# A nanobody against a DUF3786 protein from Methanomicrobia

A tryptophan offered its broad ring from a strand of the target, next to a loop rich in serines. Together they marked the site of this nanobody on a DUF3786 domain-containing protein from Methanomicrobia. The structures and binding effects described here, however believable, were all computed and never measured.

Target sequence, possibly one domain of the protein: MATLTHGGEYACAFELKLLDWERYSHDEDTDIKTVPLGEAYTLWVKYRMELRVGDGILYKSAKETTLVLEDIKRLIEELQQLADGSKDEVAFDPIEPDFGLVIRRLSKSSLIFDVDVWIDFPNQVSCFYGGYGPGLYFWVDASDIERFASQLGAELHAIFYGMKREEI

Starting nanobody: EVQLVESGGGLVQPGGSLRLSCTTSTSTFSNYNFGWYRQAPGKQRELVASITSSGYAAYADSMKGRFTISRDNARNTVFLEMNNLTTEDTAVYYCNADESGRGIYGPEYWGQGTQVTVSS

In silico complex, binder last:
């Protein structure tokens, strides 16, 4: 479980749990069994997410969704760059978004980052869309970001255990 | 326009404590985020602590456990409590401010600084 949180009493949290992987191709004419294992954009990671305030659940995934491996790898890399100061903003922009995530340094001279995370309702629900999804806005520091990136990396490693590194 | 005035610096022995203050003239103090920086002679200015308009605080790793940033909105004042001081903490300490919601491209305001000297 990867958790982005400021900690403390009544803390807001965004959680991602990476579950498994699958192979998929958007090209309807392609038999995925014929595609090399390391071919770009053909390895997708199944995940669930949760938004919490303290022990309260604001949102919990009703079903598994997926992110392409390249997007998760890029997110981890950019989170590490944000935590080490080489970036001031991460705006998560996956191929098929099911949630939005933006993390920005609060100001040029701040140790504090704001987190804006929200659910993209058309992709998360099978009911009538009313135009609003649940979201959280909260603060974290660099160590919170680094911990979240490390946890995501550990989950990815566990999912792909036994695969050759040159193939992913 | 925001004016920031630091005070509370001075000479202190190793192991001692100081409390720095940063006062501002703005009537919109509660809309601002604040930080403390320091600069030792010949070194780059470094971030010590930050506090949001709502009171969430963060600290540089080397300062955690020794320094505490706080704010008093009624007095338009930000504090830095420094404990267990060493000669390595000798520097000019600067307060800065930015308006909440402006992001990294918004203006920042700086005080003129207050000297802290840790010496036996």

Residues are numbered sequentially along each chain, without an antibody numbering scheme. In the starting model, the nanobody's CDR2 lay against target Trp139 and Ile112, while CDR1 reached target Leu106. CDR3 and the framework residues Tyr37 and Leu47 met the target loop around Ser107 to Leu111. Each mutant was built on the working design, the best so far, and compared with it.

## The Trp139 patch and the Asp88 edge

The first mutant combined N33Y in CDR1 with Y56D in CDR2 and was predicted to bind far more weakly. Asn33 had rested on target Leu106, and Tyr56 on target His6, Ile112, Trp139 and Val140. The mutant could not be placed reliably on the target. A short, charged aspartate is a plausible misfit for that largely nonpolar patch, though the added bulk at position 33 may also have mattered.

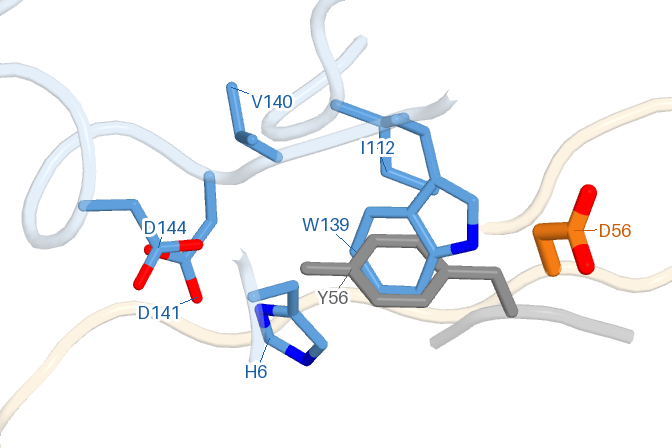
Y56D beside target His6, Ile112, Trp139, Val140, Asp141 and Asp144, with the old side chain gray, the new one orange and target residues blue. Each close-up shows one of several predicted models, with close polar atoms joined by dashes; some don't hold up in repeat predictions, and the text doesn't count them.

I104L, in CDR3, left computed binding about the same. Leucine lay against target Asp88, Arg105, Ser107 and Lys108, just as isoleucine had, which suggested that either branching pattern fitted here. The working design kept Ile104.

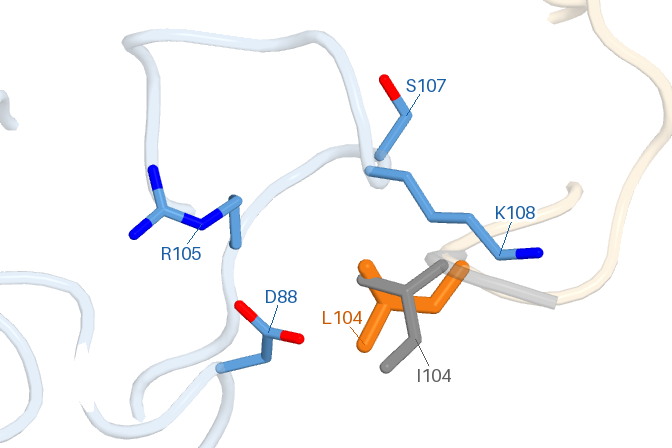
I104L with target Asp88, Arg105, Ser107 and Lys108.

With S53N in CDR2, computed binding went up. Ser53 had made no lasting contact, whereas the longer asparagine just reached target Trp139. An amide can lie against an aromatic ring, but so light a touch explained the gain only in part. S53N entered the working design.

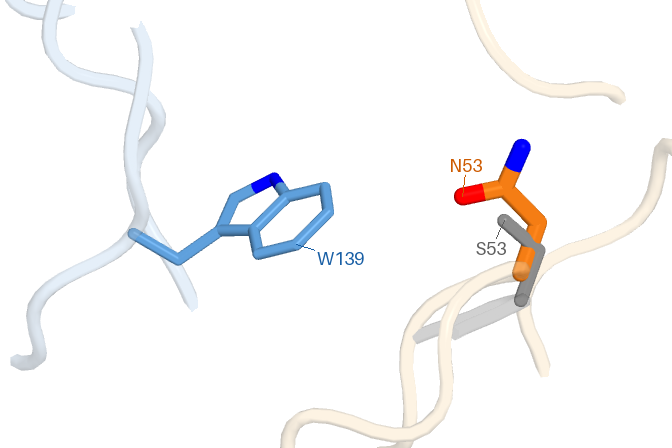
S53N next to target Trp139.

## The serine loop and the surrounding CDRs

The CDR3 mutant D98A was expected to be a stronger binder. Asp98 had pressed against target Ser107 and hydrogen-bonded to it, while alanine only grazed that serine. Elsewhere, the nanobody's Tyr56 gained a hydrogen bond to the backbone of target Asp141. Holding a carboxylate in the interface may have cost more in lost hydration than its hydrogen bond repaid, or the smaller residue may have let the nanobody settle better. D98A was carried forward.

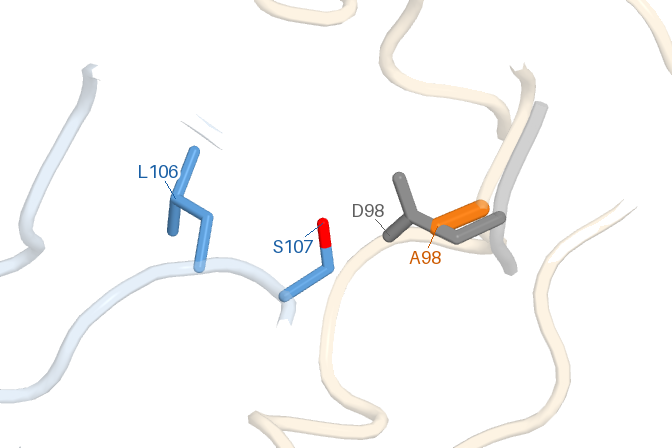
D98A with target Leu106 and Ser107.

R102G, also in CDR3, made no real difference to predicted binding. Neither the arginine nor the glycine had a consistent partner on the target, so the long, charged side chain seemed to contribute little in this pose. Arg102 stayed.

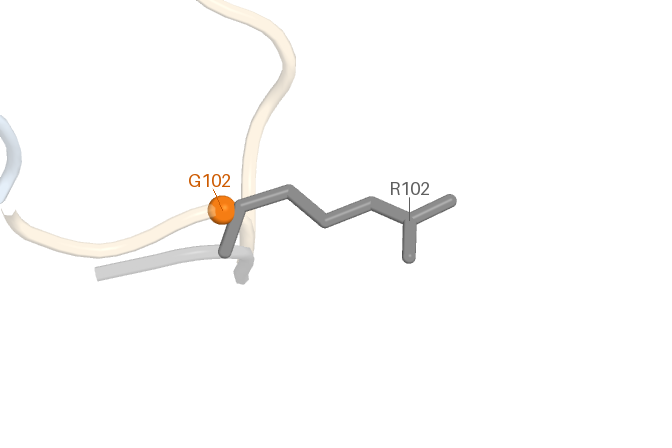
R102G, with no target residue close enough to be drawn.

Computed binding fell steeply when S54G in CDR2 was paired with E108L in CDR3, and the pair was dropped. Ser54 had leaned on target Trp139. In the working design, Glu108 hydrogen-bonded to target Ser107 and to both the side chain and backbone of Ser109. No dependable pose emerged for the mutant. A leucine side chain cannot make those bonds, and glycine removes a contact while loosening the backbone, so either mutation could have been responsible.

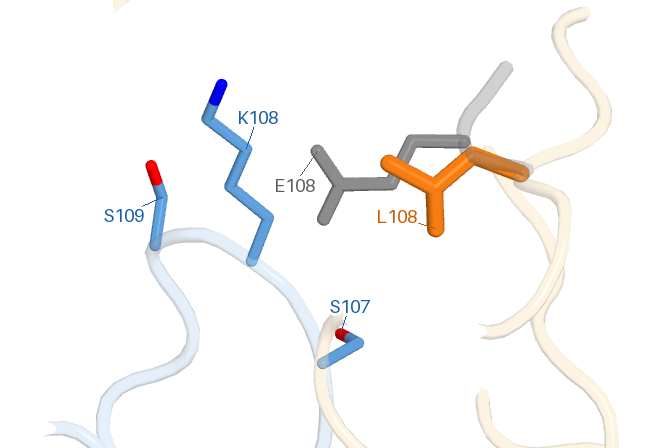
E108L with target Ser107, Lys108 and Ser109.

The CDR1 mutant S30E was predicted to bind about as tightly as the working design. Neither serine nor glutamate engaged the target, and the added charge probably just faced solvent. It was not adopted.

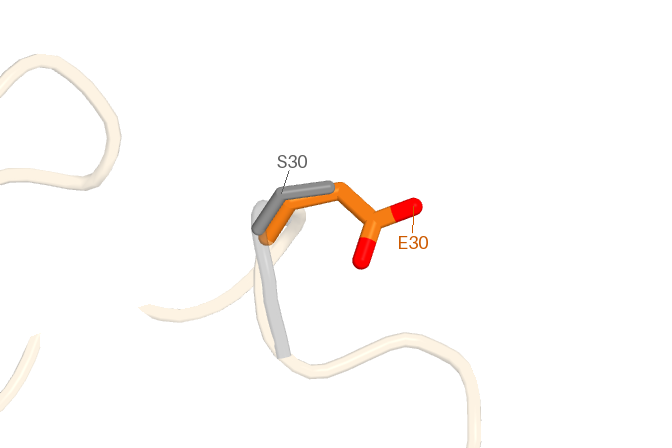
S30E, with no target residue within drawing range.

T52N in CDR2 together with E108K in CDR3 gave what was expected to be a much weaker binder, and both were discarded. Thr52 had sat against target Ile112 and Trp139, and Glu108 had bonded to target Ser107 and Ser109. The mutant's position on the target was uncertain. Lysine cannot accept hydrogen bonds as glutamate does, and it would bring positive charge near target Lys108. Asparagine, meanwhile, would put a polar amide against nonpolar side chains. Their effects could not be separated.

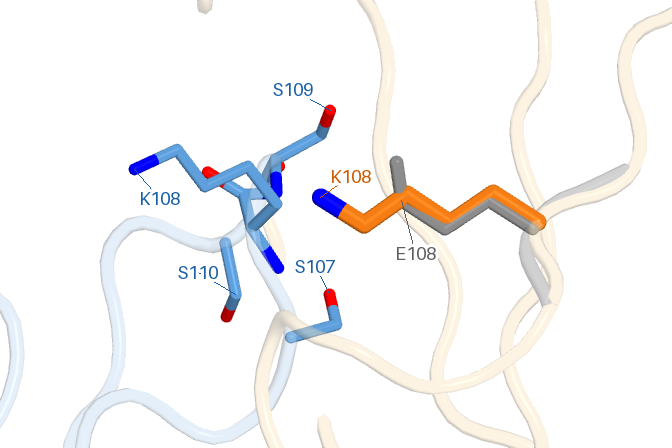
E108K with target Ser107, Lys108, Ser109 and Ser110, the mutant laid onto the earlier design's pose.

## CDR3 and the contact with Leu106

A mutant carrying N33I and I104Y was predicted to bind more weakly and was set aside. Ile33 still met target Leu106. Tyr104, however, lost the isoleucine's contacts with target Asp88, Arg105, Ser107 and Lys108, and only brushed target Arg104 and Leu106.

CDR3 appeared to have shifted. Its Arg102 formed a salt bridge with target Asp116 and lay on Tyr137, its Tyr105 met target Ser107, and its Glu108 no longer sat snugly against target Ser109. The ring may have been too large for a place that suited isoleucine and leucine, although N33I could have shared in the loss.

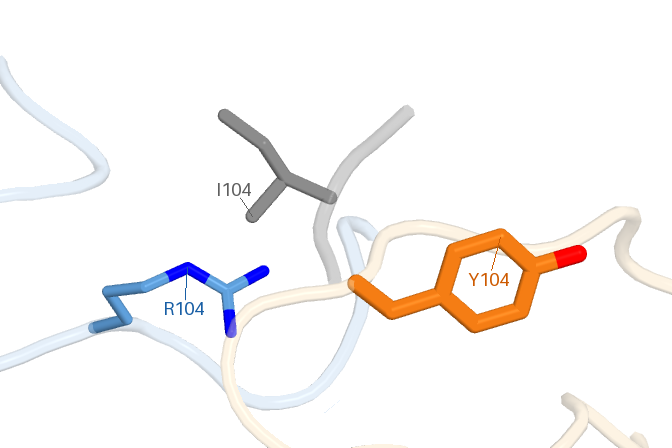
I104Y near target Arg104, with the old binder laid onto the new pose.

A98M sent computed binding sharply down, and no trustworthy pose was found. Ala98 had only skimmed target Ser107, and methionine probably needed more room than the serine loop allowed. Since alanine had also outperformed aspartate, small size seemed to be what suited this position. The working design retained Ala98.

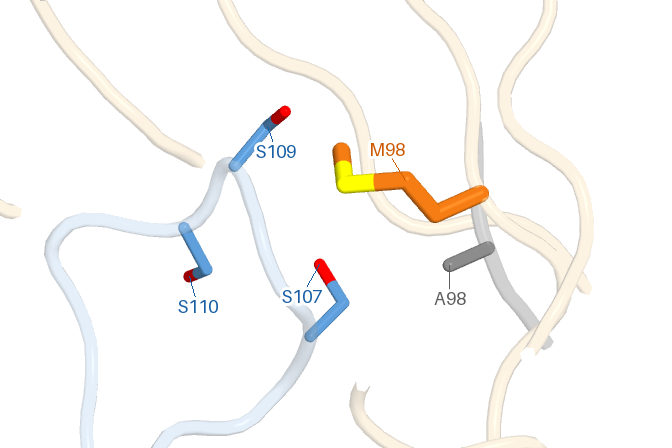
A98M with target Ser107, Ser109 and Ser110.

G101R, in CDR3, was expected to make a weaker binder and was not kept. Neither residue held a contact with the target, but their neighbors changed partners. The nanobody's Arg102 reached target Asp116 and Tyr137, and its Tyr105 hydrogen-bonded to the backbone of target Arg105. Its Ile104 came away from target Asp88, Arg105 and Ser107. Glycine may have allowed a loop shape that seated Ile104, and the new salt bridge apparently did not make up for the loss.

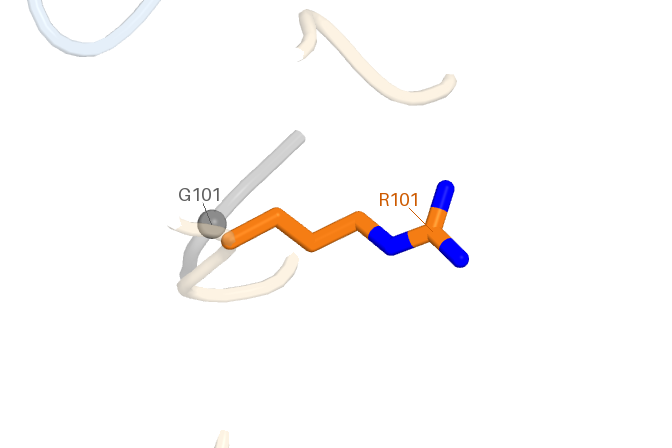
G101R, with no target residue near enough to show.

For N33V combined with G103T in CDR3, the prediction was much weaker binding, so neither was retained. Valine preserved the contact with target Leu106. Gly103 had lightly touched target Arg105, Leu106 and Ser107, whereas threonine only grazed target Arg104. The nanobody's Ile104 again left target Asp88, Arg105 and Ser107, while its Tyr105 moved to target Asp88 and the Arg105 backbone, and its Arg102 to target Tyr137. This resembled a CDR3 disturbed by losing a glycine, but an effect of the valine could not be excluded.

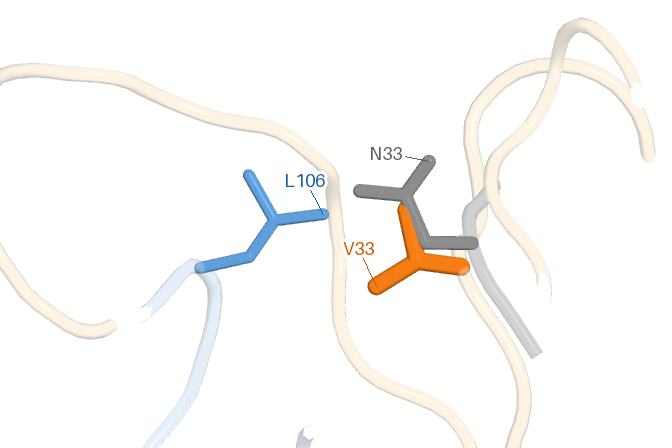
N33V against target Leu106.

G103P on its own was predicted to bind far more weakly. Proline lost the glycine's light contacts with the target. The nanobody's Tyr56 also gave up its bond to the backbone of target Asp141, and its Glu108 fitted less closely on target Ser109, although its Lys64 gained a salt bridge with target Asp141. Proline and threonine both restrict the backbone, so this position probably needed glycine's flexibility or lack of bulk. Gly103 remained.

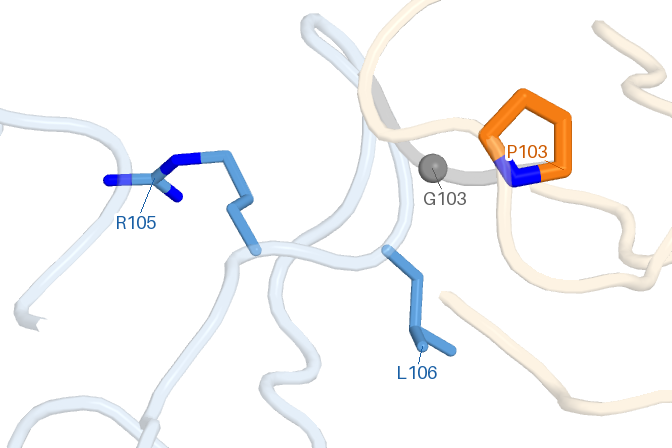
G103P with target Arg105 and Leu106.

Computed binding went down with N33W alone. Tryptophan lay on target Leu106 as asparagine had, and the nanobody's Glu108 gained a hydrogen bond to the backbone of target Lys108, but its Tyr56 lost the bond to target Asp141. The large ring may have nudged the nanobody out of position without finding a new partner of its own. The working design kept Asn33.

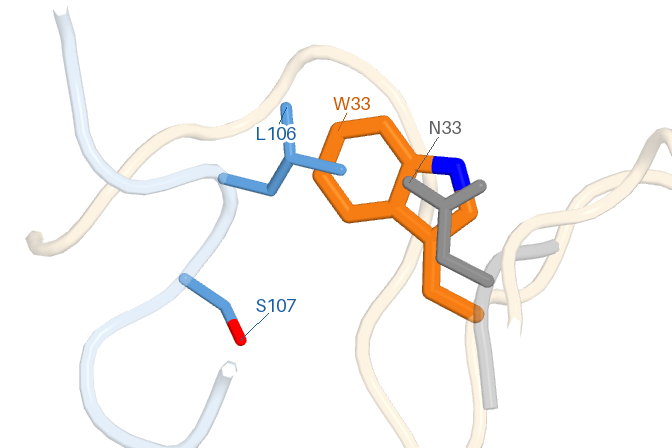
N33W with target Leu106 and Ser107.

## CDR2 against Ile112 and Trp139

The mutant with N33R and Y56A was expected to be a far weaker binder and was rejected. It had no well-defined pose. Asn33 had touched target Leu106, while Tyr56 had covered target His6, Ile112, Trp139 and Val140 and bonded to the Asp141 backbone. Alanine could replace little of that, and arginine put a long, charged side chain next to a leucine. Either could have contributed.

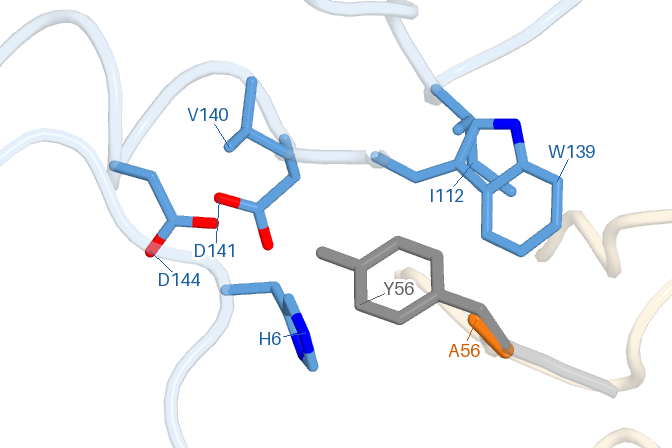
Y56A with target His6, Ile112, Trp139, Val140, Asp141 and Asp144, the mutant laid onto the earlier design's pose.

The mutant with T28N in CDR1 and T52A in CDR2 was predicted to bind more tightly. Position 28 stayed clear of the target before and after. Ala52 kept the threonine's contact with target Trp139 but not the one with Ile112. A smaller residue without a hydroxyl may have let CDR2 sit more comfortably on the ring, though the contacts showed no obvious gain and neither mutation was tested alone. Both joined the working design.

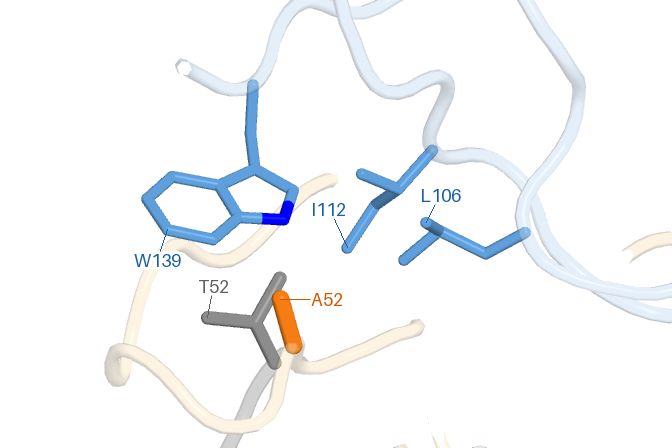
T52A with target Leu106, Ile112 and Trp139.

I51L with Y56I, both in CDR2, lowered computed binding, and the pair was not adopted. Leu51 touched target Ile112 as faintly as Ile51 had. By then, Tyr56 hydrogen-bonded to target Asp144 as well as to the Asp141 backbone. Ile56 held on to target His6 and Trp139 but lost those bonds and the contacts with Ile112 and Val140. The nanobody's Ala52 also parted from target Trp139. Nonpolar character alone seemed a poor substitute for tyrosine's reach and hydroxyl, although I51L may have played a part.

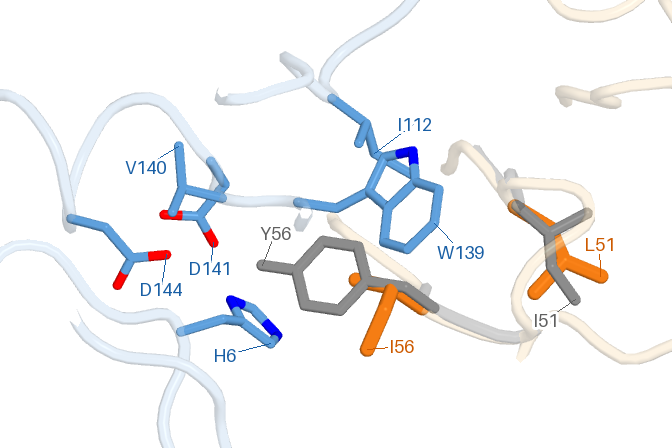
Y56I and I51L with target His6, Ile112, Trp139, Val140, Asp141 and Asp144.

## The interface as a whole

The best design carried T28N, T52A, S53N and D98A. It was predicted to bind far more tightly than the starting nanobody, and its interface was modelled with confidence.

Final nanobody: EVQLVESGGGLVQPGGSLRLSCTTSTSNFSNYNFGWYRQAPGKQRELVASIANSGYAAYADSMKGRFTISRDNARNTVFLEMNNLTTEDTAVYYCNAAESGRGIYGPEYWGQGTQVTVSS

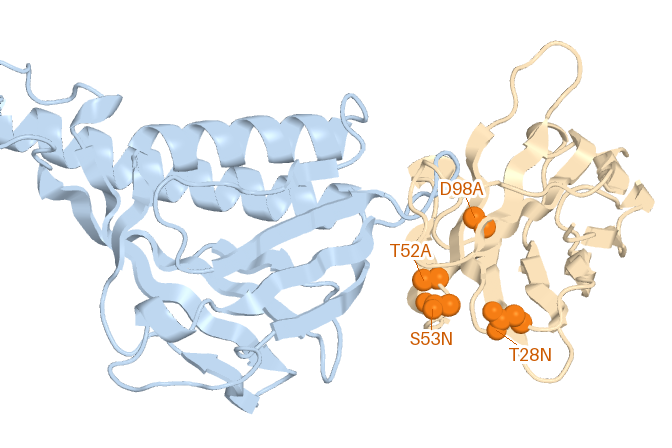
The final complex, with the target pale blue, the nanobody pale orange and side chains that differ from the start as orange spheres.

On the target's Trp139 patch, the predictions favored tyrosine at nanobody position 56, with its ring on the nonpolar surface and hydrogen bonds to target Asp141 and Asp144. Around Trp139 they favored the compact Ala52, Asn53 and Ser54. Along the serine loop, they favored Glu108 as a partner for target Ser107 and Ser109, a small alanine at 98, and isoleucine or leucine at 104. The support for Tyr56, Glu108, Ala52 and Ser54 came from paired mutations and was therefore less direct. The nanobody's Tyr37 and Ser50 bonded to the target backbone, and its Leu47, Ala58 and Trp110 added packing, but none of these was varied.

The predictions argued against bulk at nanobody positions 33 and 98, against replacing Gly101 or Gly103, and against giving up the contacts of Tyr56, Ile104 or Glu108. New salt bridges did not make up for disturbing that fit.